# Fitting a minibinder to a phosphohistidine phosphatase

This site asks a binder to handle two kinds of chemistry at once. One part is crowded with charged side chains, many of them basic, which are costly to pull out of water unless they find partners. Beside it lies a less polar surface of proline, valine, alanine and glycine, where shape matters. The target is a phosphohistidine phosphatase from Dermabacteraceae, possibly a single domain of it, and the binder has 73 residues.

Target sequence: MRHGKAENSAPTDKERPLASKGVTQARAVGDYLRSQGICPTRVLVSSAQRTRDTWDALRPGLPDFDGDVSVHDEFYATGPAEVLEELHRLPADESVVLVIGHEPVMSSLASHLADEESSDSGATAQVRLGMPTGSVSVFSGRLGSWAELGEDSLSLHALLRG

Starting binder: GPIDFEKIVEENVELFKNITPEGLKKFVDAMAAHSKKYPDYSQIVRVYFKLLKIVPPELKYLLAELFSRNFFD

Modelled complex:
Amino acid sequence: MRHGKAENSAPTDKERPLASKGVTQARAVGDYLRSQGICPTRVLVSSAQRTRDTWDALRPGLPDFDGDVSVHDEFYATGPAEVLEELHRLPADESVVLVIGHEPVMSSLASHLADEESSDSGATAQVRLGMPTGSVSVFSGRLGSWAELGEDSLSLHALLRG
Amino acid sequence: GPIDFEKIVEENVELFKNITPEGLKKFVDAMAAHSKKYPDYSQIVRVYFKLLKIVPPELKYLLAELFSRNFFD
Repeated sequence: MRHGKAENSAPTDKERPLASKGVTQARAVGDYLRSQGICPTRVLVSSAQRTRDTWDALRPGLPDFDGDVSVHDEFYATGPAEVLEELHRLPADESVVLVIGHEPVMSSLASHLADEESSDSGATAQVRLGMPTGSVSVFSGRLGSWAELGEDSLSLHALLRG
Repeated sequence: GPIDFEKIVEENVELFKNITPEGLKKFVDAMAAHSKKYPDYSQIVRVYFKLLKIVPPELKYLLAELFSRNFFD
């Protein structure tokens, strides 16, 4: 997921909070995930204020959420490989994982993971153009462990715009 | 004509390894001005990931800020 629309002004870029539009976008994603029967068992979020705010705005849409949430400094000023390395460390019993981060990392990772043959062609084309603020790319796959996560390893089903 | 910023980074790695905050801002400003006339999002993304690997570690947050405000927001 890419964070929602952020305010333009703050002491530093990393401290920019969500704008009111961004809160609305994140809430719509929470409601969408609930409507699809998707509840994360684990959430990994960038340490930037706008990504943490995105989770906080999303969470009320998921009243049954009881999983772990972790904050990652390495997701803010990093490439897609560093996010993937963190995903490789997940325990095999984590069955549903939500990652909240930044462009261009989120769309680059989504394009890398999506198997073109098993993925929705519209969603695949959209993530290759970049992910809008407050959008979520939804994947599934049959992996024995998170260490198997890599190029073309998942099916991309949808890109929802919040 | 269009400038190949990715090639500039590839050919000048030692320059970017020792870049100052002011030098980095100047480079990103040149990219931003250029992208208004010659849009190329893929090149901007490739340059960003290359710079993340080579700029001084203390400038990584500045790099992320400059690219976020000019290209990714």

All structures and binding outcomes here are computational estimates, and none has been measured. Each variant carries one binder mutation and is compared with the baseline, meaning the best design so far.

Initially, binder helix 4 lies across the target surface around P104 and P80. Helix 5 runs past target K14, Y76 and A77, and the binder's C-terminal loop reaches toward target R2 and R16.

## Helix 5 and the C-terminal loop

Y61H, on helix 5, is predicted to be tolerated. The tyrosine hydrogen bonds to target K14 and packs against K14, Y76 and A77, whereas the smaller histidine keeps only Y76. Elsewhere, binder A64 loses touch with Y76 and binder Y41 settles against target L129 and G130. The tyrosine's extra contacts seem dispensable, but with no gain, it stays.

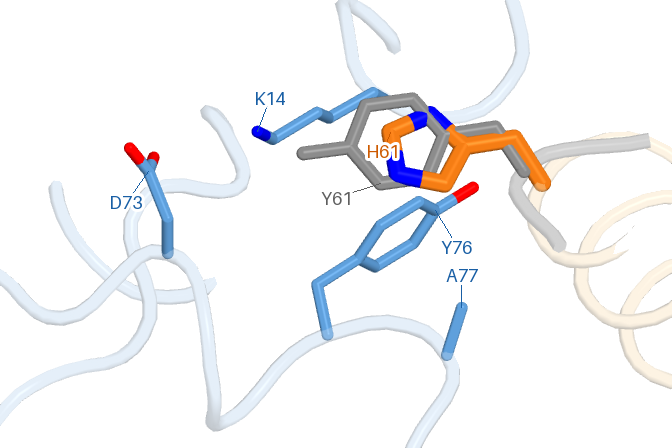
Y61H beside target K14, Y76 and A77, with the old side chain in gray, the new one in orange and target residues in blue. Here and below, any dashes link polar atoms that lie close in one sampled model; the discussion ignores those that don't recur across predictions.

With E65Q, further along that helix, predicted affinity is essentially unchanged. The glutamate rests against target D13, and glutamine does the same while adding a hydrogen bond to its backbone. Separating two acids sounds attractive, but it brings no evident benefit here, so E65 is retained.

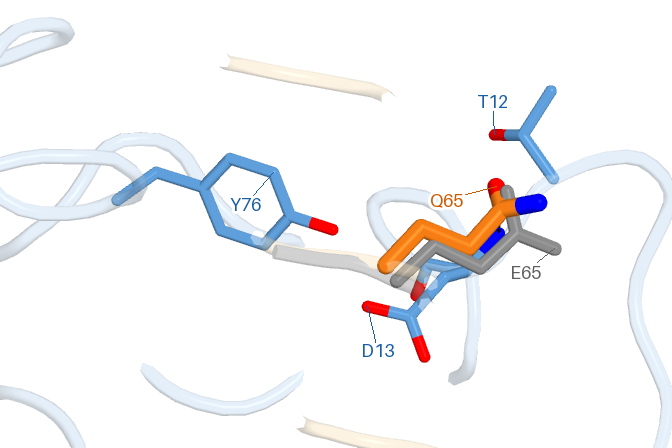
E65Q with target T12, D13 and Y76.

F72R, in the C-terminal loop, is predicted to be severely damaging. The phenylalanine packs against target E103 and P104, and its backbone hydrogen bonds to target R2. The arginine variant cannot be placed reliably, leaving no new contacts to interpret. A flexible cation is probably a poor substitute for a nonpolar ring, even next to a glutamate.

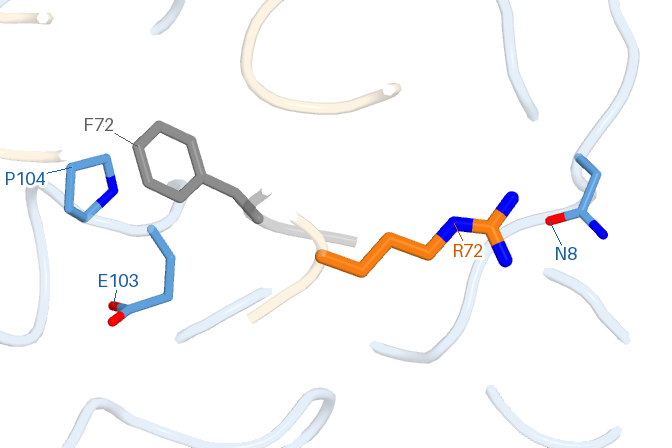
F72R laid onto the baseline's pose, with target N8, E103 and P104.

Back on helix 5, A64S is predicted to diminish binding. Alanine's methyl group nestles against target Y76 and A77, while serine touches only A77. The likely cost is a hydroxyl in a snug spot with no hydrogen bond from the target to compensate.

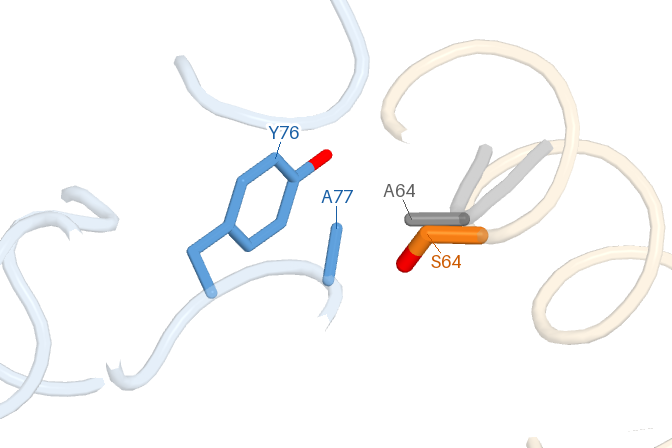
A64S against target Y76 and A77.

Predicted affinity decreases with F72Y. Tyrosine preserves both the packing on target E103 and P104 and the backbone bond to R2. Binder Y61 loses its bond to target K14, and Y41 gains contact with target L129 and G130, but those changes also accompany the tolerated Y61H. The contacts therefore don't explain the decrease, though the added hydroxyl may be poorly accommodated.

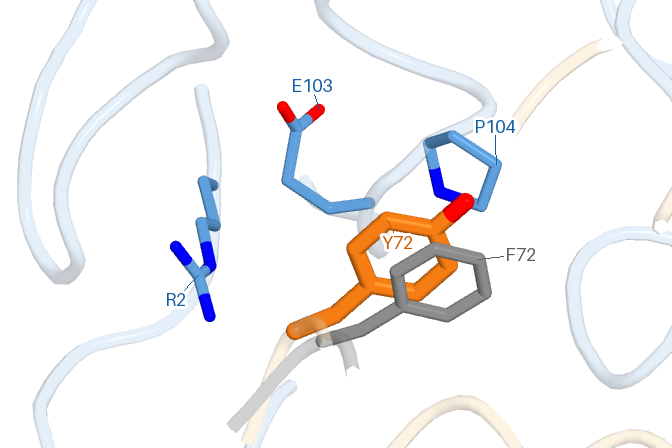
F72Y with target R2, E103 and P104.

F72W leaves predicted binding about where it is. Tryptophan keeps the phenylalanine's contacts and adds a hydrogen bond to the backbone of target E103. There is apparently room for a larger, mostly nonpolar ring, but no advantage to it, and the starting design remains the baseline.

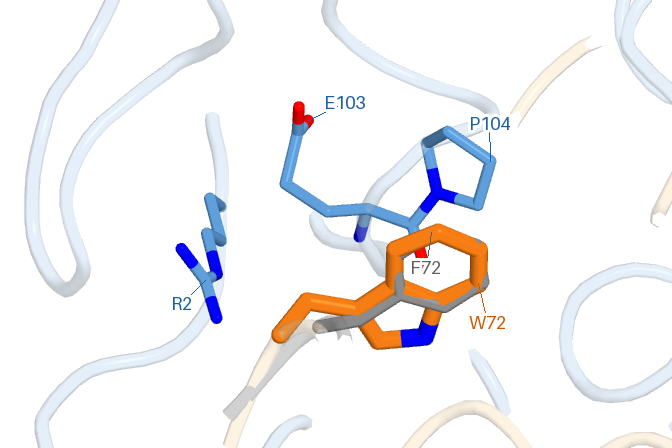
F72W with target R2, E103 and P104.

## The surface around target E103 and P104

Y41R, on helix 4, is predicted to boost binding. The tyrosine only grazes target E103, P104 and L129. Arginine forms a salt bridge with E103, hydrogen bonds to target S107 and packs against L129. Binder D73 also ceases to sit near the like charge of target D13. Arginine plausibly suits this spot because its long chain ends in a charged group that can bond in several directions. R41 joins the baseline.

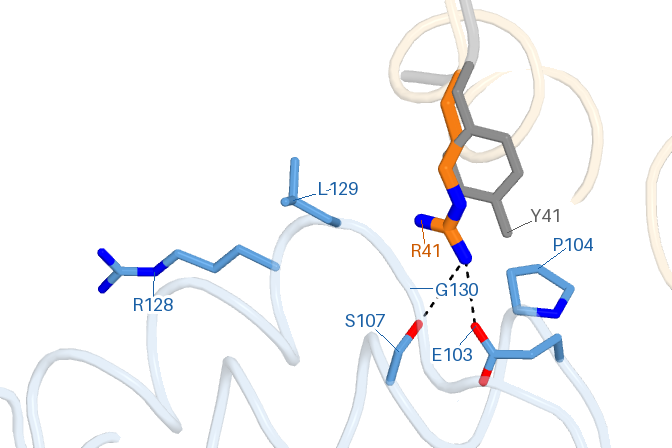
Y41R among target E103, P104, S107 and L129.

On the same helix, F49H is predicted to be damaging. The phenylalanine spans target G79, P80, P104, V105 and S108, but histidine reaches only P80, and binder L52 loses contact with target A77. A smaller, more polar ring seems unable to cover this largely nonpolar patch.

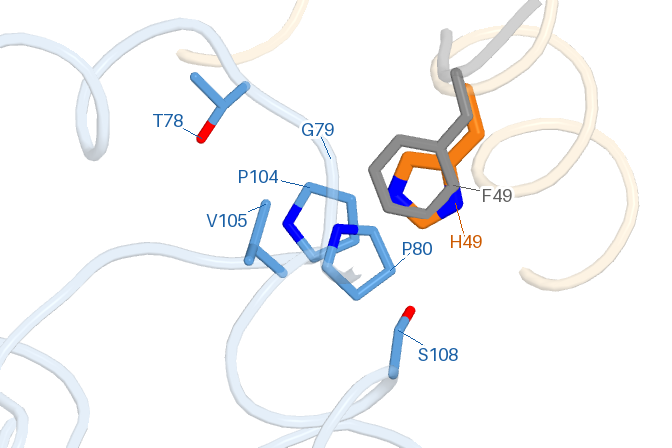
F49H with target G79, P80, P104, V105 and S108.

In the loop, F72H makes predicted affinity decrease sharply. The baseline's phenylalanine lies against target E103 and P104, while the histidine variant has no dependable modelled position. Taken with the other substitutions here, this suggests that aromaticity alone is insufficient and that the ring must also be large and hydrophobic.

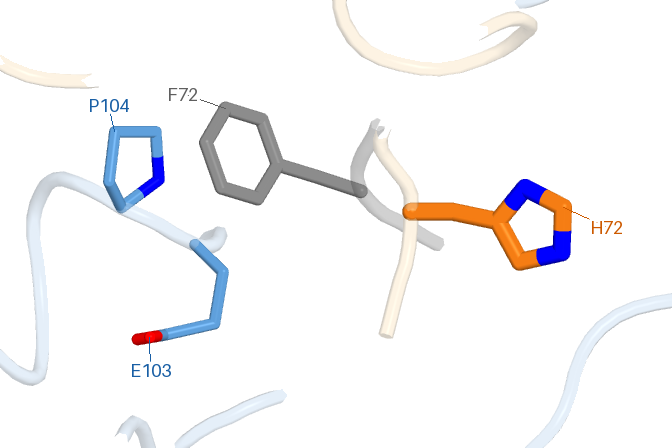
F72H laid onto the baseline's pose, with target E103 and P104.

R41K is predicted to diminish binding. Lysine gives up arginine's salt bridge to target E103, hydrogen bond to S107 and packing on L129, and bonds to the L129 backbone instead. Binder E65 picks up a hydrogen bond to the backbone of target D13. Since the charge is unchanged, arginine's reach and broad guanidinium group probably make the difference, and R41 stays.

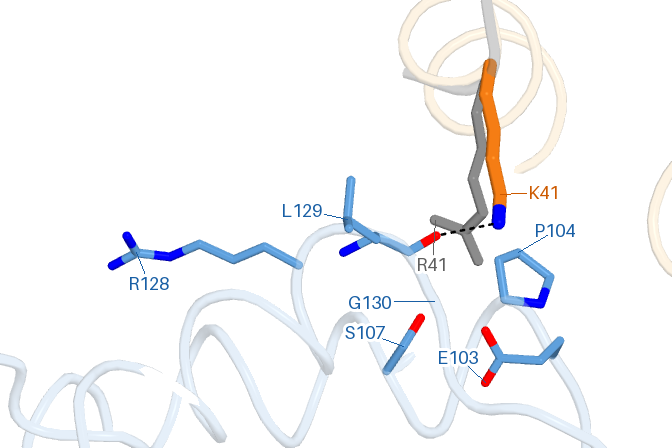
R41K among target E103, S107 and L129.

## The C-terminal residue and the basic pocket

D73Q is predicted to diminish binding greatly. In the current baseline, the aspartate only brushes target R2 and R16, and the glutamine variant yields no trustworthy binding arrangement. Such light contacts don't account for so large an effect. The mutation alters both length and charge, so it cannot tell us which matters.

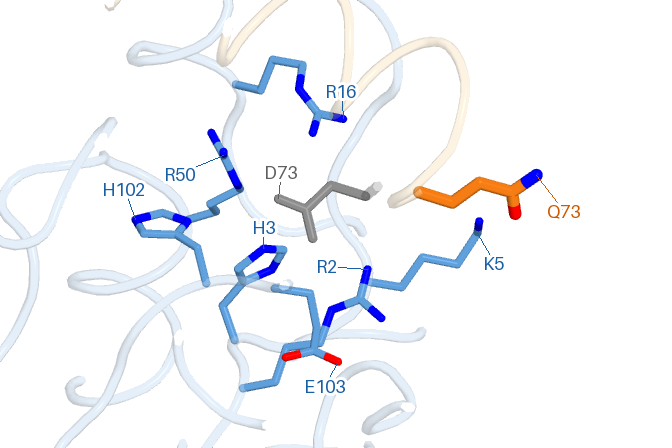
D73Q near target R2, H3, K5, R16 and R50.

For D73E, predicted affinity holds roughly steady. Glutamate skims target R2 and R16 as aspartate does, along with H3, K5 and T133, without engaging any firmly. A longer acid seems acceptable in these basic surroundings, but it does not displace D73.

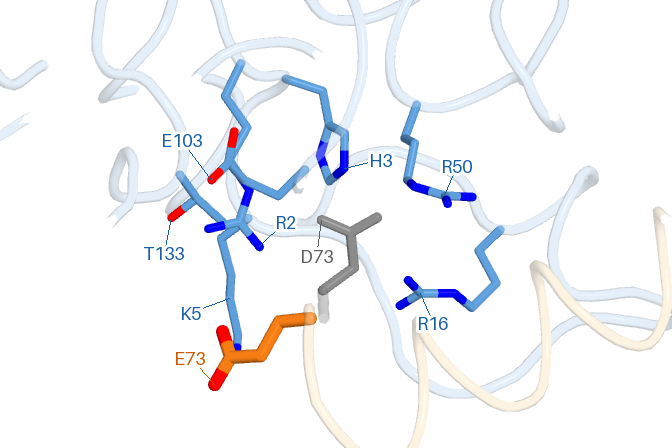
D73E near target R2, H3, K5, R16 and T133.

Predicted affinity decreases steeply with D73S. The aspartate's loose association with target R2 and R16 gives way to a complex too uncertain to read. Perhaps serine's short hydroxyl offers too little to the surrounding polar groups, though the contacts cannot establish that.

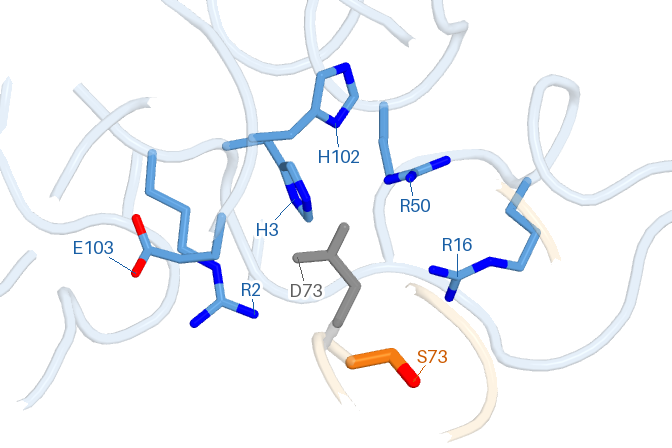
D73S laid onto the baseline's pose, with target R2, H3, R16 and R50.

## The contact faces of helices 4 and 5

Y61E is predicted to be advantageous. The tyrosine's hydrogen bond to target K14 becomes a salt bridge, while packing on target Y76 persists and contact with A77 goes. Pairing the lysine with an opposite charge appears more useful than covering the area with a ring. E61 is carried forward alongside R41.

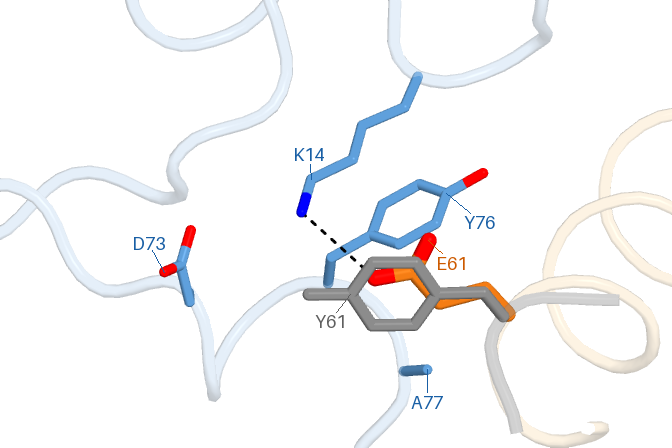
Y61E beside target K14, Y76 and A77.

With F49I, predicted affinity decreases. Of the phenylalanine's partners, target G79, P80, P104, V105 and S108, isoleucine retains only P80. Binder R69 gains a salt bridge to target D13, while binder D73 loses one that it makes to target K5 in this baseline. Isoleucine is hydrophobic yet sheds the same contacts as histidine, so the phenyl ring's breadth and reach probably matter.

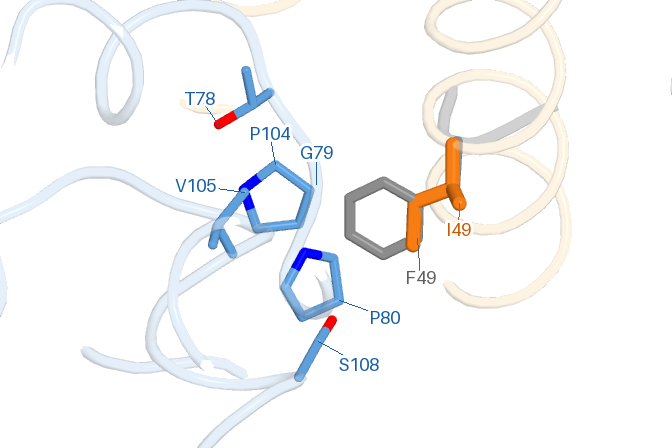
F49I with target G79, P80, P104, V105 and S108.

A64I is predicted to be damaging. Isoleucine still packs against target Y76 and A77, but the neighbors rearrange. Binder E61 exchanges its salt bridge with target K14 for hydrogen bonds to the backbones of D13 and K14, and binder D73 switches its salt bridge from target K5 to R2. The extra bulk may nudge helix 5 out of place. Together with the serine result, this points to a position suited to something small and nonpolar.

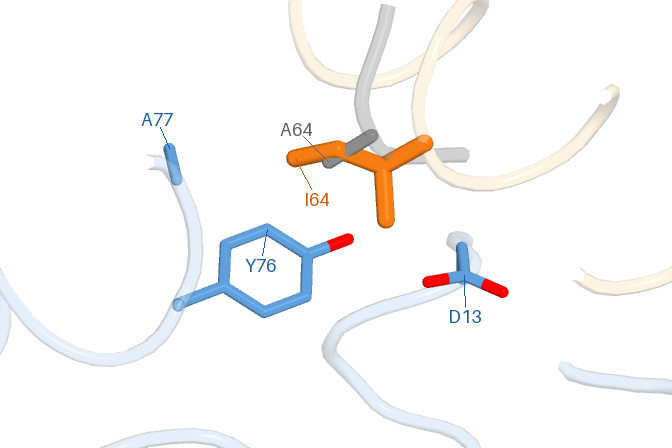
A64I with target D13, Y76 and A77.

V45L, on helix 4, is predicted to be highly damaging. Both side chains touch target P104, so the changes lie elsewhere. Binder F49 loses target V105, A64 loses target Y76, and D73 loses its salt bridge to target K5, while binder E65 ends up near the like charge of target D13. One reading is that the longer leucine acts as a wedge and shifts both helices. V45 is kept.

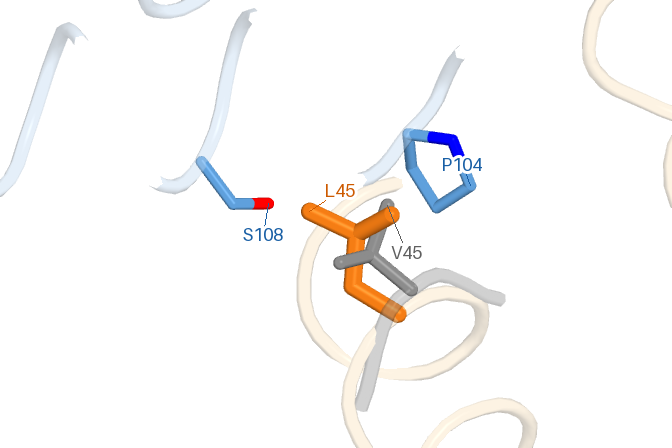
V45L with target P104 and S108.

## The polar contacts around target K14 and R16

With D73N, predicted affinity increases substantially. In this baseline, the aspartate has a salt bridge to target K5 and a backbone hydrogen bond to R2. Asparagine instead hydrogen bonds to target N8 and R16, and its backbone also bonds to R16. Binder S68 gains hydrogen bonds to target D13 and R50.

The side chain evidently need not be negative, even in a basic pocket. An amide can both donate and accept hydrogen bonds, and the glutamine and serine results suggest that it takes asparagine's particular length and shape to establish this network. N73 enters the baseline.

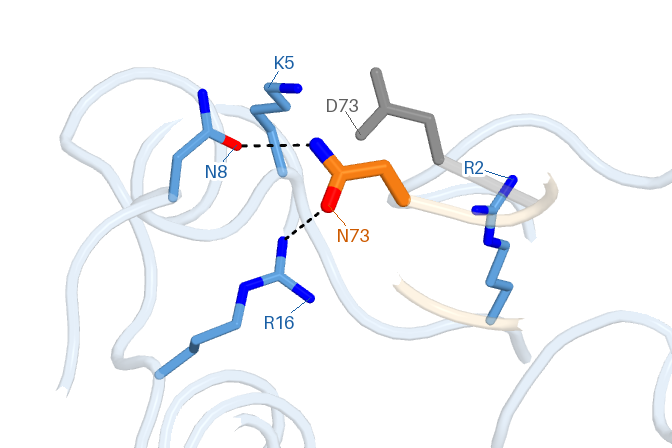
D73N among target R2, K5, N8 and R16.

E61L is predicted to diminish binding. Leucine maintains the packing on target Y76 but cannot form glutamate's salt bridge with K14, and binder N73 loses its hydrogen bond to target N8. Tyrosine, histidine and leucine all touch Y76 too, so the charge pair is the likeliest source of glutamate's advantage. E61 stays.

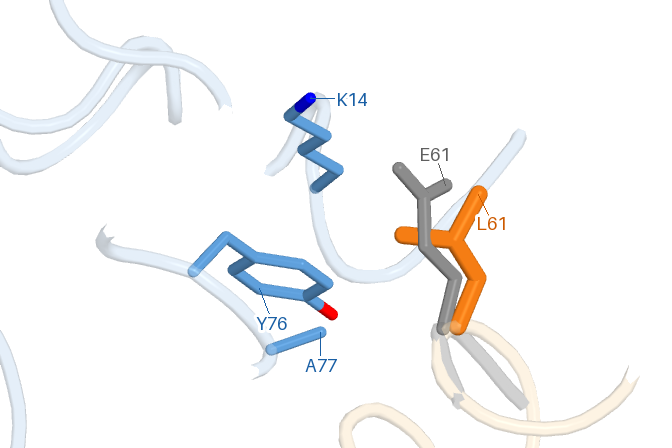
E61L beside target K14, Y76 and A77.

## The assembled interface

The best design combines Y41R, Y61E and D73N. It is predicted to bind far better than the starting design, and its interface is modelled with confidence.

Final binder: GPIDFEKIVEENVELFKNITPEGLKKFVDAMAAHSKKYPDRSQIVRVYFKLLKIVPPELKELLAELFSRNFFN

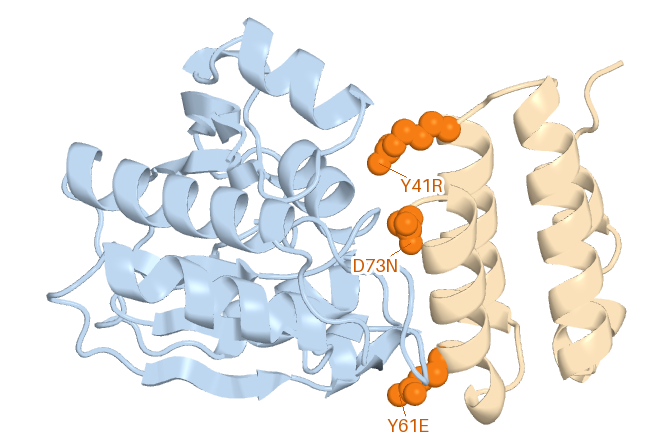
The whole final complex, with the target in pale blue, the binder in pale orange and side chains that differ from the start as orange spheres.

## What this target wants from a binder

The predictions favor closely fitted nonpolar packing. That means phenylalanine at binder position 49 to span target P80, P104 and V105, a compact valine at 45 against P104, and alanine at 64 against Y76 and A77. Position 72 needs a large hydrophobic ring over target E103 and P104, with phenylalanine and tryptophan about equal. Binder Y48 and L52 also pack here, but are never varied.

Around that packing, the predictions favor specific polar partners: arginine at 41 for target E103 and S107, glutamate at 61 for target K14, and asparagine at 73 for target N8 and R16. Binder S68, also untested, bonds to target D13, R16 and R50, while position 65 accepts either glutamate or glutamine.

They argue against extra bulk at 45 or 64, serine at 64, smaller side chains at 49, and arginine, histidine or tyrosine at 72. Lysine at 41, leucine at 61 and glutamine or serine at 73 are also disfavored. At this site, the predictions reward a side chain's exact reach and shape as well as its charge or hydrophobicity.